Designing a nanobody against Hyphomicrobium thioredoxin

The surface this nanobody covers on Hyphomicrobium thioredoxin is mostly helical, with a hydrophobic patch bordered by charged side chains. All structures and binding outcomes here are computer predictions, and none has been measured at the bench.

Target sequence: MLALASNAQAAELIMVRQTGCSWCALWDREIGPIYPVSDEGRFAPLRHIDLRAPLPSFITKPVTVTPTFILVEDDREIGRITGYPGETFFWGMLSEIFELSSFGQNKPS

Starting nanobody: EVQLVESGGGVVQPGGSLRLSCVASRIIPRLHIVAWYRQTPGNQRDWLATISSDGRTNYADSVKGRFTVSRDNAKNTVYLQMNSLRPEDTALYYCRDYRRSYWGQGTLVTVSS

Folding the sequences together gives this model.
């Protein structure tokens, strides 16, 4: 019997942020209320990391802009979104990187 | 690009209740994630509540305990039950399916003493 139950530990969306980041605040207002209940949010729960804090060691590309969003799955960076381009473009970019993960093969339930 | 129509607004006294409806047009077969917002003149829209396709919900602190979002997938409709209404709840109320930029006309709620 195969039950590919959603494994929240397998994927995360890392939001690299910092104090005083106005684009981070805008994201919190526009996307933040939706993301936790979205299919994307169920598949890859949001994790905040401060810009000054270390990233997981498997993430080798530096982050210099906040916010930066990094989709990780099975200790691998799948894709990233640098900056916040506004609501419509953000969801589109998110969809593109999520399609590169197992989310694109199996929709979370 | 989804056409959503808000309804159910009106005039109520403080402490009263209203139920708002958010209906997708017949062109769109199924609502996905729907959120409710409200707006007063001169201010940005404030998020109130969100409901996912499978019924998961999220609420703004300002309305938690007084407002309940629900959905009836057979009718392709999302509801906002508003209880214990206060004068500061007076606003134009909007619903929106996520990932879509369209705002509807809204439905006006007036809470007057």
């Amino acid at each position: 019997m195969l039950a590919l139950a959603s494994n929240a530990q397998a994927a995360e969306l890392i939001m690299v942020r910092q104090t005083g980041c106005s684009w981070c605040a805008l994201w919190d207002r526009e996307i933040g209320p939706i993301y936790p209940v979205s299919d994307e949010g169920r598949f890859a729960p949001l994790r905040h990391i401060d810009l000054r804090a270390p990233l997981p060691s498997f993430i080798t590309k530096p982050v210099t802009v906040t916010p930066t969003f990094i989709l990780v799955e099975d200790d691998r960076e799948i894709g990233r979104i640098t900056g916040y381009p506004g609501e419509t473009f953000f969801w589109g970019m998110l969809s593109e990187i999520f399609e590169l993960s197992s989310f694109g093969q199996n929709k979370p339930s | 690009e989804v056409q959503l129509v808000e309804s159910g607004g009106g005039v109520v006294q403080p402490g009263g209740s209203l139920r708002l409806s958010c209906v997708a047009s017949r062109i769109i077969p199924r609502l996905h994630i729907v959120a409710w917002y409200r707006q007063t003149p001169g201010n940005q829209r404030d998020w109130l509540a969100t409901i996912s396709s499978d019924g998961r919900t999220n609420y703004a602190d300002s309305v938690k305990g007084r407002f309940t979002v629900s959905r009836d997938n057979a009718k392709n409709t999302v509801y906002l039950q508003m209880n214990s209404l206060r004068p500061e709840d007076t606003a134009l109320y909007y619903c929106r399916d996520y990932r879509r930029s369209y705002w509807g006309q809204g439905t006006l709620v007036t809470v007057s003493s």

Numbering runs sequentially along each chain, without an antibody numbering scheme. Swapped residues always belong to the binder. Each mutant is built from, and compared with, the best design so far, called the incumbent.

1. The first mutant swaps Thr50 to Asn in CDR2 and Arg99 to Ile in CDR3. Thr50 hydrogen-bonds to the target's Pro33 backbone and rests against its Ile34 and Val37, while Arg99 only grazes target Glu40, Trp91 and Ser95. If both swaps are made, the binder is predicted to bind far worse. No reliable pose emerges. Asn may reach too far for the space at position 50, but either swap could be responsible.

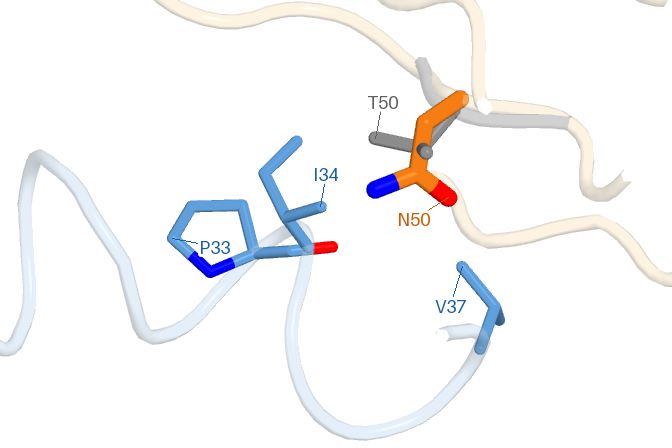
Thr50 to Asn, laid onto the earlier pose by target Pro33, Ile34 and Val37, with the old side chain gray, the new one orange and target residues blue. In every panel, a dashed line is a polar contact in that particular model; the discussion ignores those that don't recur across predictions.

2. Thr57 to Trp replaces a CDR2 residue that just brushes target Val37. Judged against the incumbent, the swap confers little change in predicted binding, and it is not kept. Trp makes the same glancing contact, which suggests that its extra bulk lies mostly outside the interface.

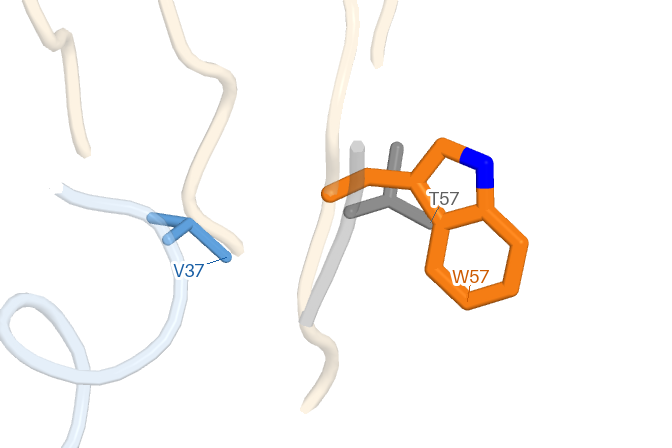
Thr57 to Trp, with target Val37.

3. This mutant pairs Asp54 to Lys with Arg99 to Tyr. Asp54, in CDR2, forms a salt bridge with target Arg42, and Arg99 skims the target around Glu40 and Trp91. The predicted binding outcome is a loss, with no dependable placement of the binder. Lys would put a positive charge beside Arg42, a plausible cause, though the Tyr may contribute.

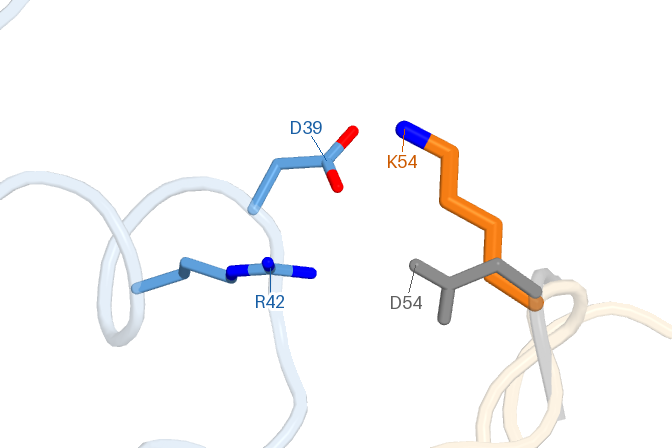
Asp54 to Lys, with target Asp39 and Arg42.

4. Arg56 to Gln changes a CDR2 residue that hydrogen-bonds to the target's Val37 backbone and lies against Val37 and the like-charged Arg42. With this swap, the binder is expected to bind about equally well, so the incumbent stays. Gln still touches both residues but gives up the hydrogen bond. Relief from charge repulsion may offset that loss.

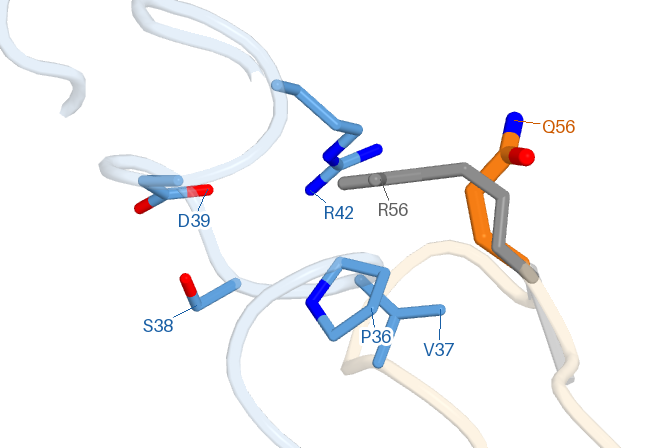
Arg56 to Gln, with target Val37, Asp39 and Arg42.

5. Ser52 to Asp alters a small CDR2 residue that sits against target Val37. Compared with the incumbent, it confers greatly diminished binding in the prediction, and the pose becomes uncertain. A carboxylate is costly to shield from water, and pressing one against a valine probably offers nothing in return.

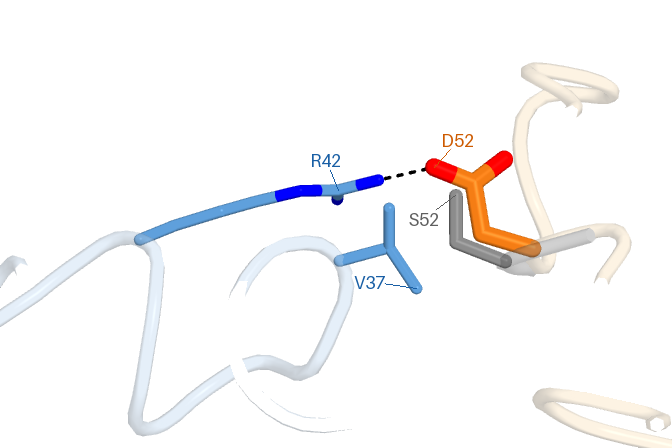
Ser52 to Asp, with target Val37 and Arg42.

6. Thr50 to Trp comes together with Ser101 to Asn. Thr50 meets target Pro33, Ile34 and Val37, whereas Ser101, in CDR3, scarcely reaches target Thr88. The computed outcome is a large loss, and the binder has no well-defined position. An indole ring is probably too big for the space Thr50 occupies, although the two swaps cannot be separated here.

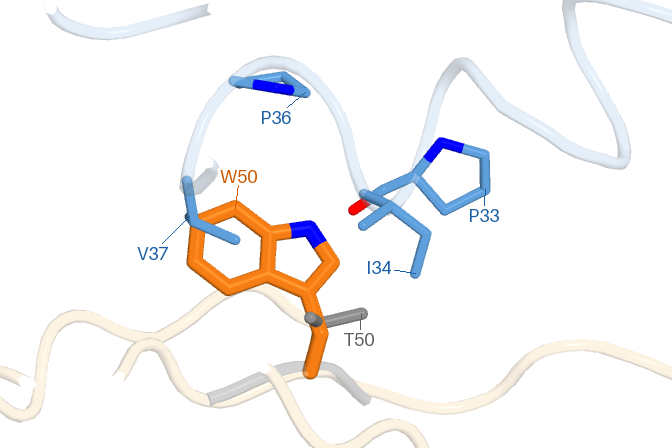
Thr50 to Trp, laid onto the earlier pose by target Pro33, Ile34 and Val37.

7. Thr50 to Leu is tried alone, replacing the hydroxyl-bearing side chain that bonds to the target's Pro33 backbone and touches Ile34 and Val37. If this swap is made, the binder is predicted to bind far worse. No trustworthy pose results, and this time position 50 alone is responsible. Leu suits the hydrophobic neighbors chemically, so its length and shape are the likely problem.

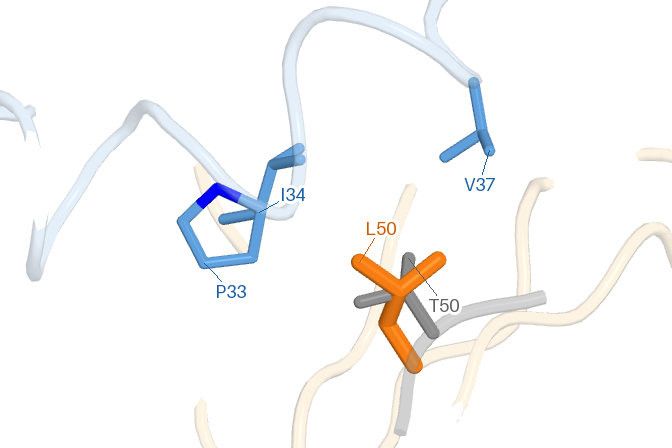
Thr50 to Leu, with target Pro33, Ile34 and Val37.

8. The next mutant combines Thr50 to Ser, beside target Pro33, Ile34 and Val37, with Ser101 to Glu, at the faint contact with target Thr88. Judged against the incumbent, the pair confers much improved predicted binding, and both swaps are carried forward. Ser50 keeps the hydrogen bond to the Pro33 backbone while easing away from Ile34 and Val37, and Glu101 hydrogen-bonds to Thr88. Less crowding, the new bond or both could account for the gain.

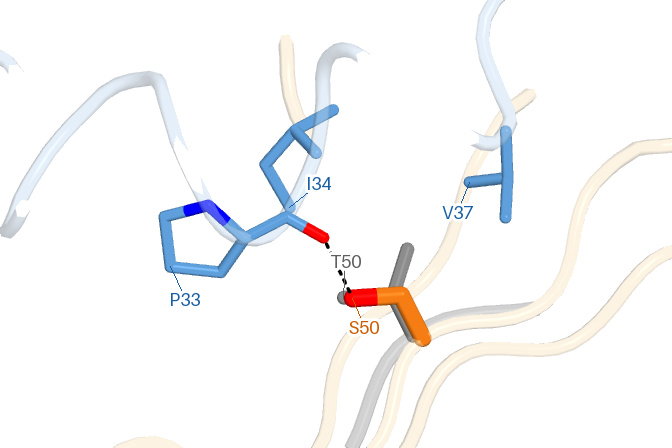
Thr50 to Ser, with target Pro33, Ile34 and Val37.

9. Ile33 to Leu in CDR1 accompanies Tyr98 to Val in CDR3. In the incumbent, Ile33 contacts target Ile34, Val37 and Ser38, and Tyr98 lies against target Ile34 and Trp91. The predicted outcome is a gain, making this the new incumbent.

Leu33 trades Val37 for Trp91, and Val98 keeps the partners Tyr had. The binder's Trp47, Arg99 and Glu101 settle against target Ile34, Trp91 and Thr88, respectively, while Ser50 loses its hydrogen bond and Ser52 draws back from Val37. Together, the swaps seem to reseat the binder more snugly on the hydrophobic patch.

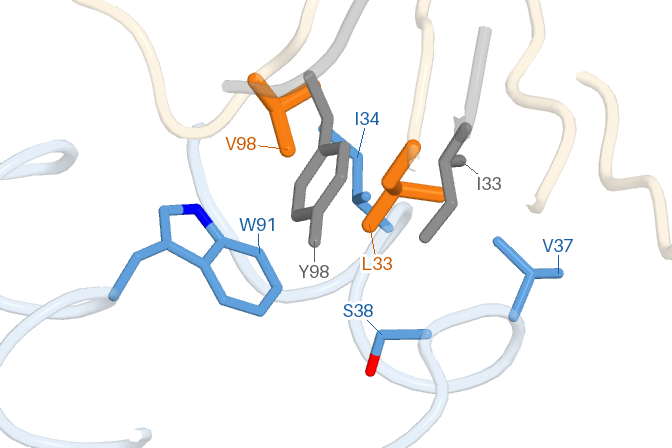
Ile33 to Leu and Tyr98 to Val, with target Ile34, Val37, Ser38 and Trp91.

10. Leu33 to Tyr is paired with Asp54 to Tyr. Leu33 nestles among target Ile34, Ser38 and Trp91, and Asp54 pairs with target Arg42. With both tyrosines in place, the binder is expected to bind far worse, and it finds no convincing pose. One ring may overfill the space at position 33 and the other removes a salt bridge, so either could do the damage.

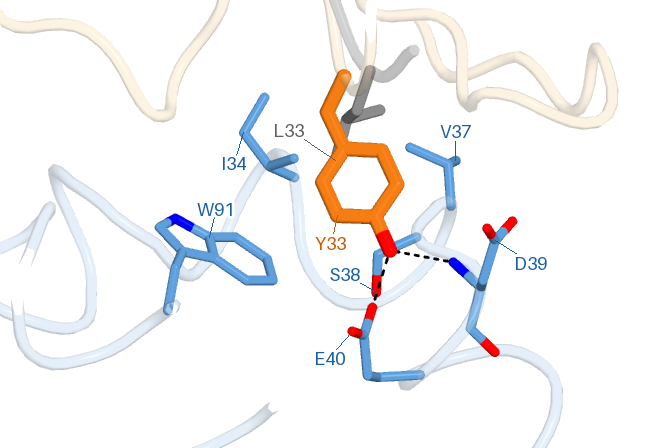
Leu33 to Tyr, with target Ile34, Ser38 and Trp91.

11. This mutant swaps Ser50 to Thr and Arg96 to Asp. Ser50 now only grazes target Ile34 and Val37, while Arg96, in CDR3, forms a salt bridge with target Glu87. Relative to the incumbent, the pair confers diminished predicted binding. Thr50 touches Val37, Asp96 makes no lasting contact, and the binder's Trp47 leaves Ile34. The binder's Arg45 picks up Glu87, apparently without making up the difference. The charge reversal is a likely cause, though it is not isolated.

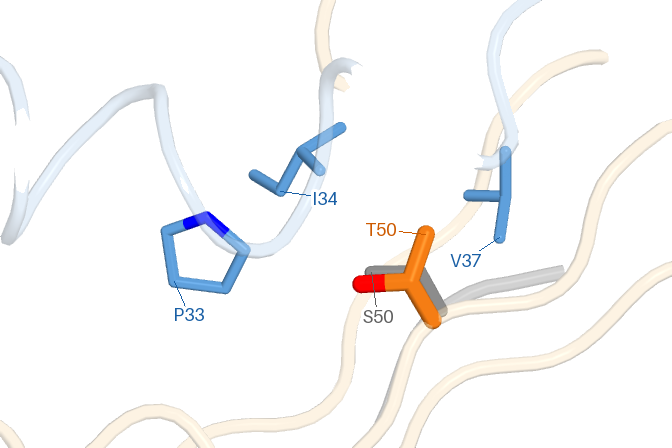
Ser50 to Thr, with target Pro33, Ile34 and Val37.

12. Ser50 to Val is a single swap at that same light contact with target Ile34 and Val37. The computed binding outcome is a gain, and Val50 joins the incumbent. It fits against both hydrophobic residues. With Ser50's hydrogen bond already gone, there is probably little cost to dropping the hydroxyl, and Val appears to fill the space without the longer reach of Leu.

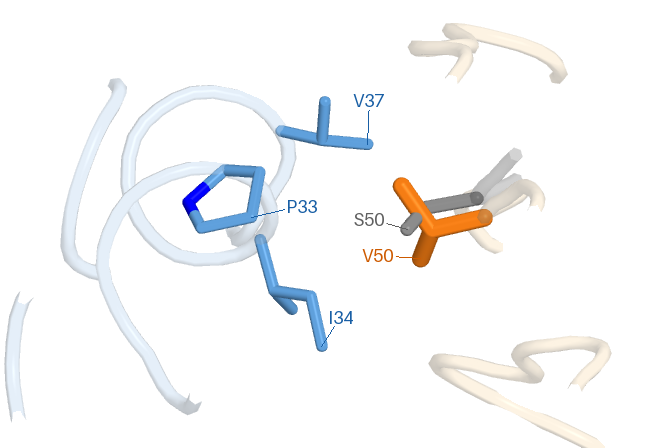
Ser50 to Val, with target Pro33, Ile34 and Val37.

13. Arg100 to Asn and Glu101 to Ser both lie near target Thr88, which Arg100 brushes and Glu101 rests against. If both are made, the binder is predicted to bind about equally well, and neither is kept. Asn100 has no persistent contact, while Ser101 touches Thr88 and hydrogen-bonds to it. This edge seems tolerant, and Glu101 does not look essential in this background.

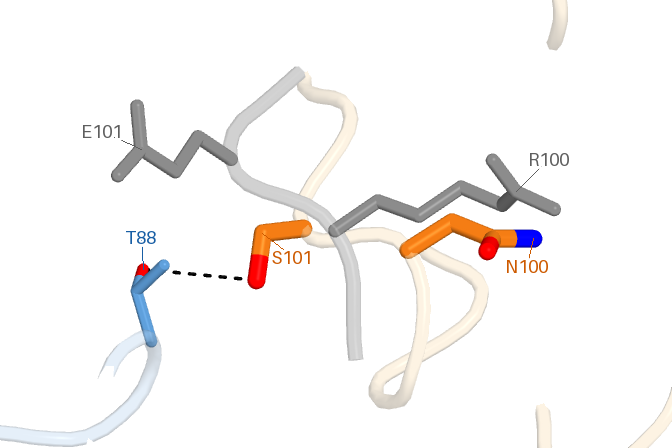
Arg100 to Asn and Glu101 to Ser, with target Thr88.

14. Ser52 to Arg changes a residue that by now has only slight contact with target Val37. Judged against the incumbent, it confers sharply diminished predicted binding. Arg52 lies along target Val37 and the like-charged Arg42 and forms a salt bridge with Asp39. Meanwhile, the binder's Arg56 loses its bond to the Val37 backbone and the bridge it makes to Asp39 in the incumbent. The new arginine appears to displace a useful neighbor while adding repulsion.

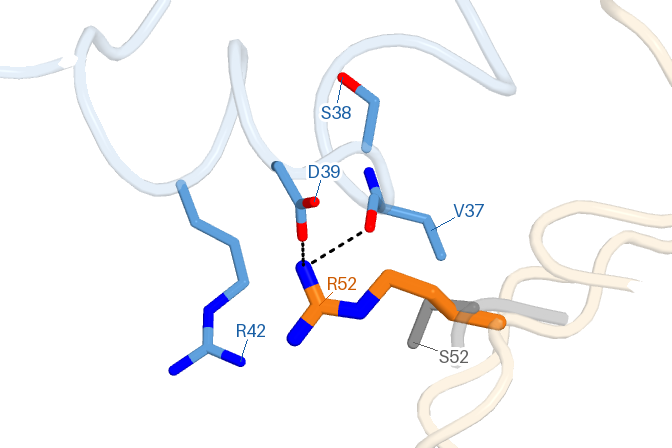
Ser52 to Arg, with target Val37, Asp39 and Arg42.

15. Leu33 to Pro is combined with Arg96 to Glu. Leu33 currently touches target Ile34, Val37, Ser38 and Trp91, and Arg96 pairs with target Glu87. The predicted outcome is a heavy loss, with no reliable arrangement of the complex. Pro could distort CDR1 and leave the patch uncovered, while Glu would face another acid. Their shares of the loss are unknown.

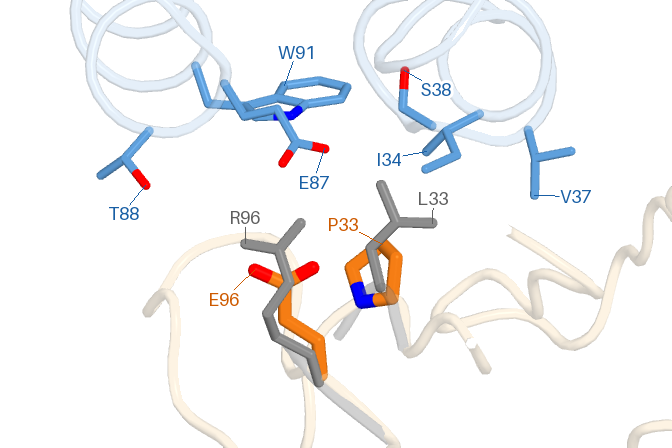
Leu33 to Pro and Arg96 to Glu, laid onto the earlier pose by target Ile34, Val37, Glu87 and Trp91.

16. This mutant swaps Arg56 to Ile and Val98 to Thr. Arg56 bonds to the target's Val37 backbone and bridges to Asp39, with Arg42 close by, and Val98 contacts target Ile34 and Trp91. If both swaps are made, the binder is expected to bind worse. Ile56 keeps only a nonpolar contact with Val37, Thr98 loses Trp91, and the binder's Leu33 slips off Ile34. Lost polar bonds and looser hydrophobic contact may both matter.

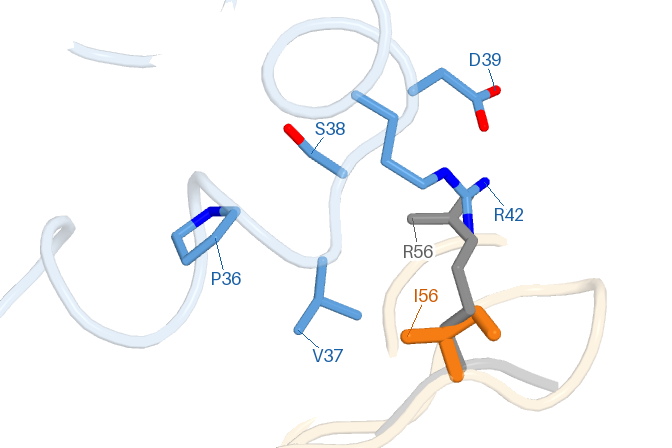
Arg56 to Ile, with target Val37, Asp39 and Arg42.

17. Val50 to Thr comes with Arg96 to Pro. Val50 sits against target Ile34 and Val37, and Arg96 holds the bridge to target Glu87. Compared with the incumbent, the pair confers much diminished binding in the prediction. Thr50 keeps both neighbors, but Pro96 has no stable contact and the binder's Trp47 comes away from Ile34. The missing bridge and proline's backbone constraints are plausible causes, though the more polar Thr may contribute.

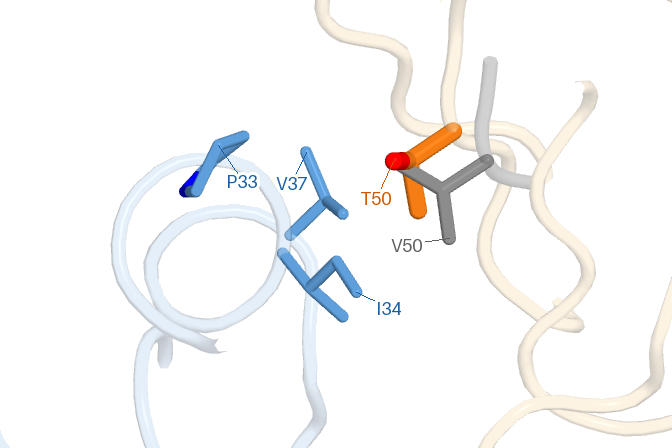
Val50 to Thr, with target Pro33, Ile34 and Val37.

18. Val50 to Leu is paired with Arg56 to Asp. Val50 contacts target Ile34 and Val37, while Arg56 engages target Val37 and Asp39. The computed outcome is a large loss, and the pose is unresolved. Leu50 was already damaging alone in an earlier background, and Asp56 would put an acid near Asp39, so both are suspect.

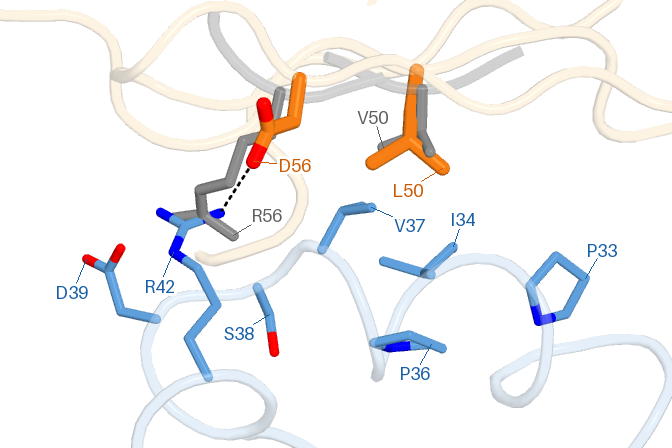
Val50 to Leu and Arg56 to Asp, with target Ile34, Val37, Asp39 and Arg42.

19. Arg56 to His joins Arg99 to Met. Arg56 has its bonds to target Val37 and Asp39, and Arg99 now bridges to target Glu40 while lying against Trp91. With these swaps, the binder is predicted to bind worse. His56 touches only Arg42, and Met99 retains only Trp91. Target Glu87 gains a hydrogen bond from the binder's Tyr37 and closer contact with Arg96, but these apparently fail to compensate for the lost bonds.

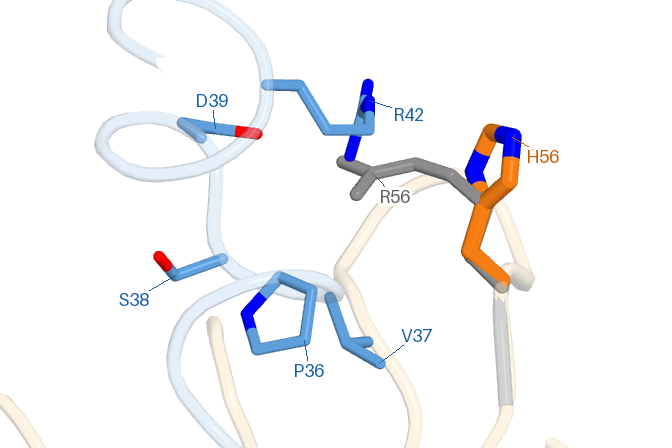
Arg56 to His, with target Val37, Asp39 and Arg42.

The best design overall is mutant 12, which carries Ile33 to Leu, Thr50 to Val, Tyr98 to Val and Ser101 to Glu. Its interface is modelled with confidence, and it is predicted to bind far better than the starting nanobody.

Final nanobody: EVQLVESGGGVVQPGGSLRLSCVASRIIPRLHLVAWYRQTPGNQRDWLAVISSDGRTNYADSVKGRFTVSRDNAKNTVYLQMNSLRPEDTALYYCRDVRREYWGQGTLVTVSS

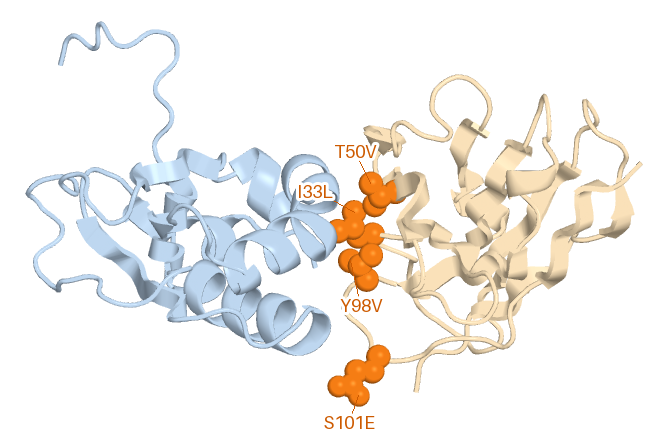
The final complex, with the target pale blue, the binder pale orange and the side chains that differ from the start as orange spheres.

The predictions favor covering the target's Ile34, Val37 and Trp91 with modest aliphatic side chains: Leu at binder position 33 and Val at 50 and 98, supported by framework Trp47. Position 50 needs to stay compact, with Val preferred to Ser, and every mutant carrying Leu, Asn or Trp there fares much worse. Position 52 is best left as Ser, since both Asp and Arg are strongly disfavored.

Around that center, the predictions favor complementary charges: binder Asp54 for target Arg42, Arg96 for Glu87, Arg99 for Glu40 and Arg56 for Asp39. Support for these comes mostly from double mutants, and Gln is tolerated at 56 in the starting design, which lacks the Asp39 bridge. The binder's Gln44 and Asn58 hydrogen-bond to target Arg29 and the Pro33 backbone, respectively, but go untested. Positions 57, 100 and 101 appear more forgiving, with Glu or Ser able to meet target Thr88 from 101. The main things to avoid are crowding the hydrophobic patch, reversing the charges around it, and adding a contact that displaces an existing one.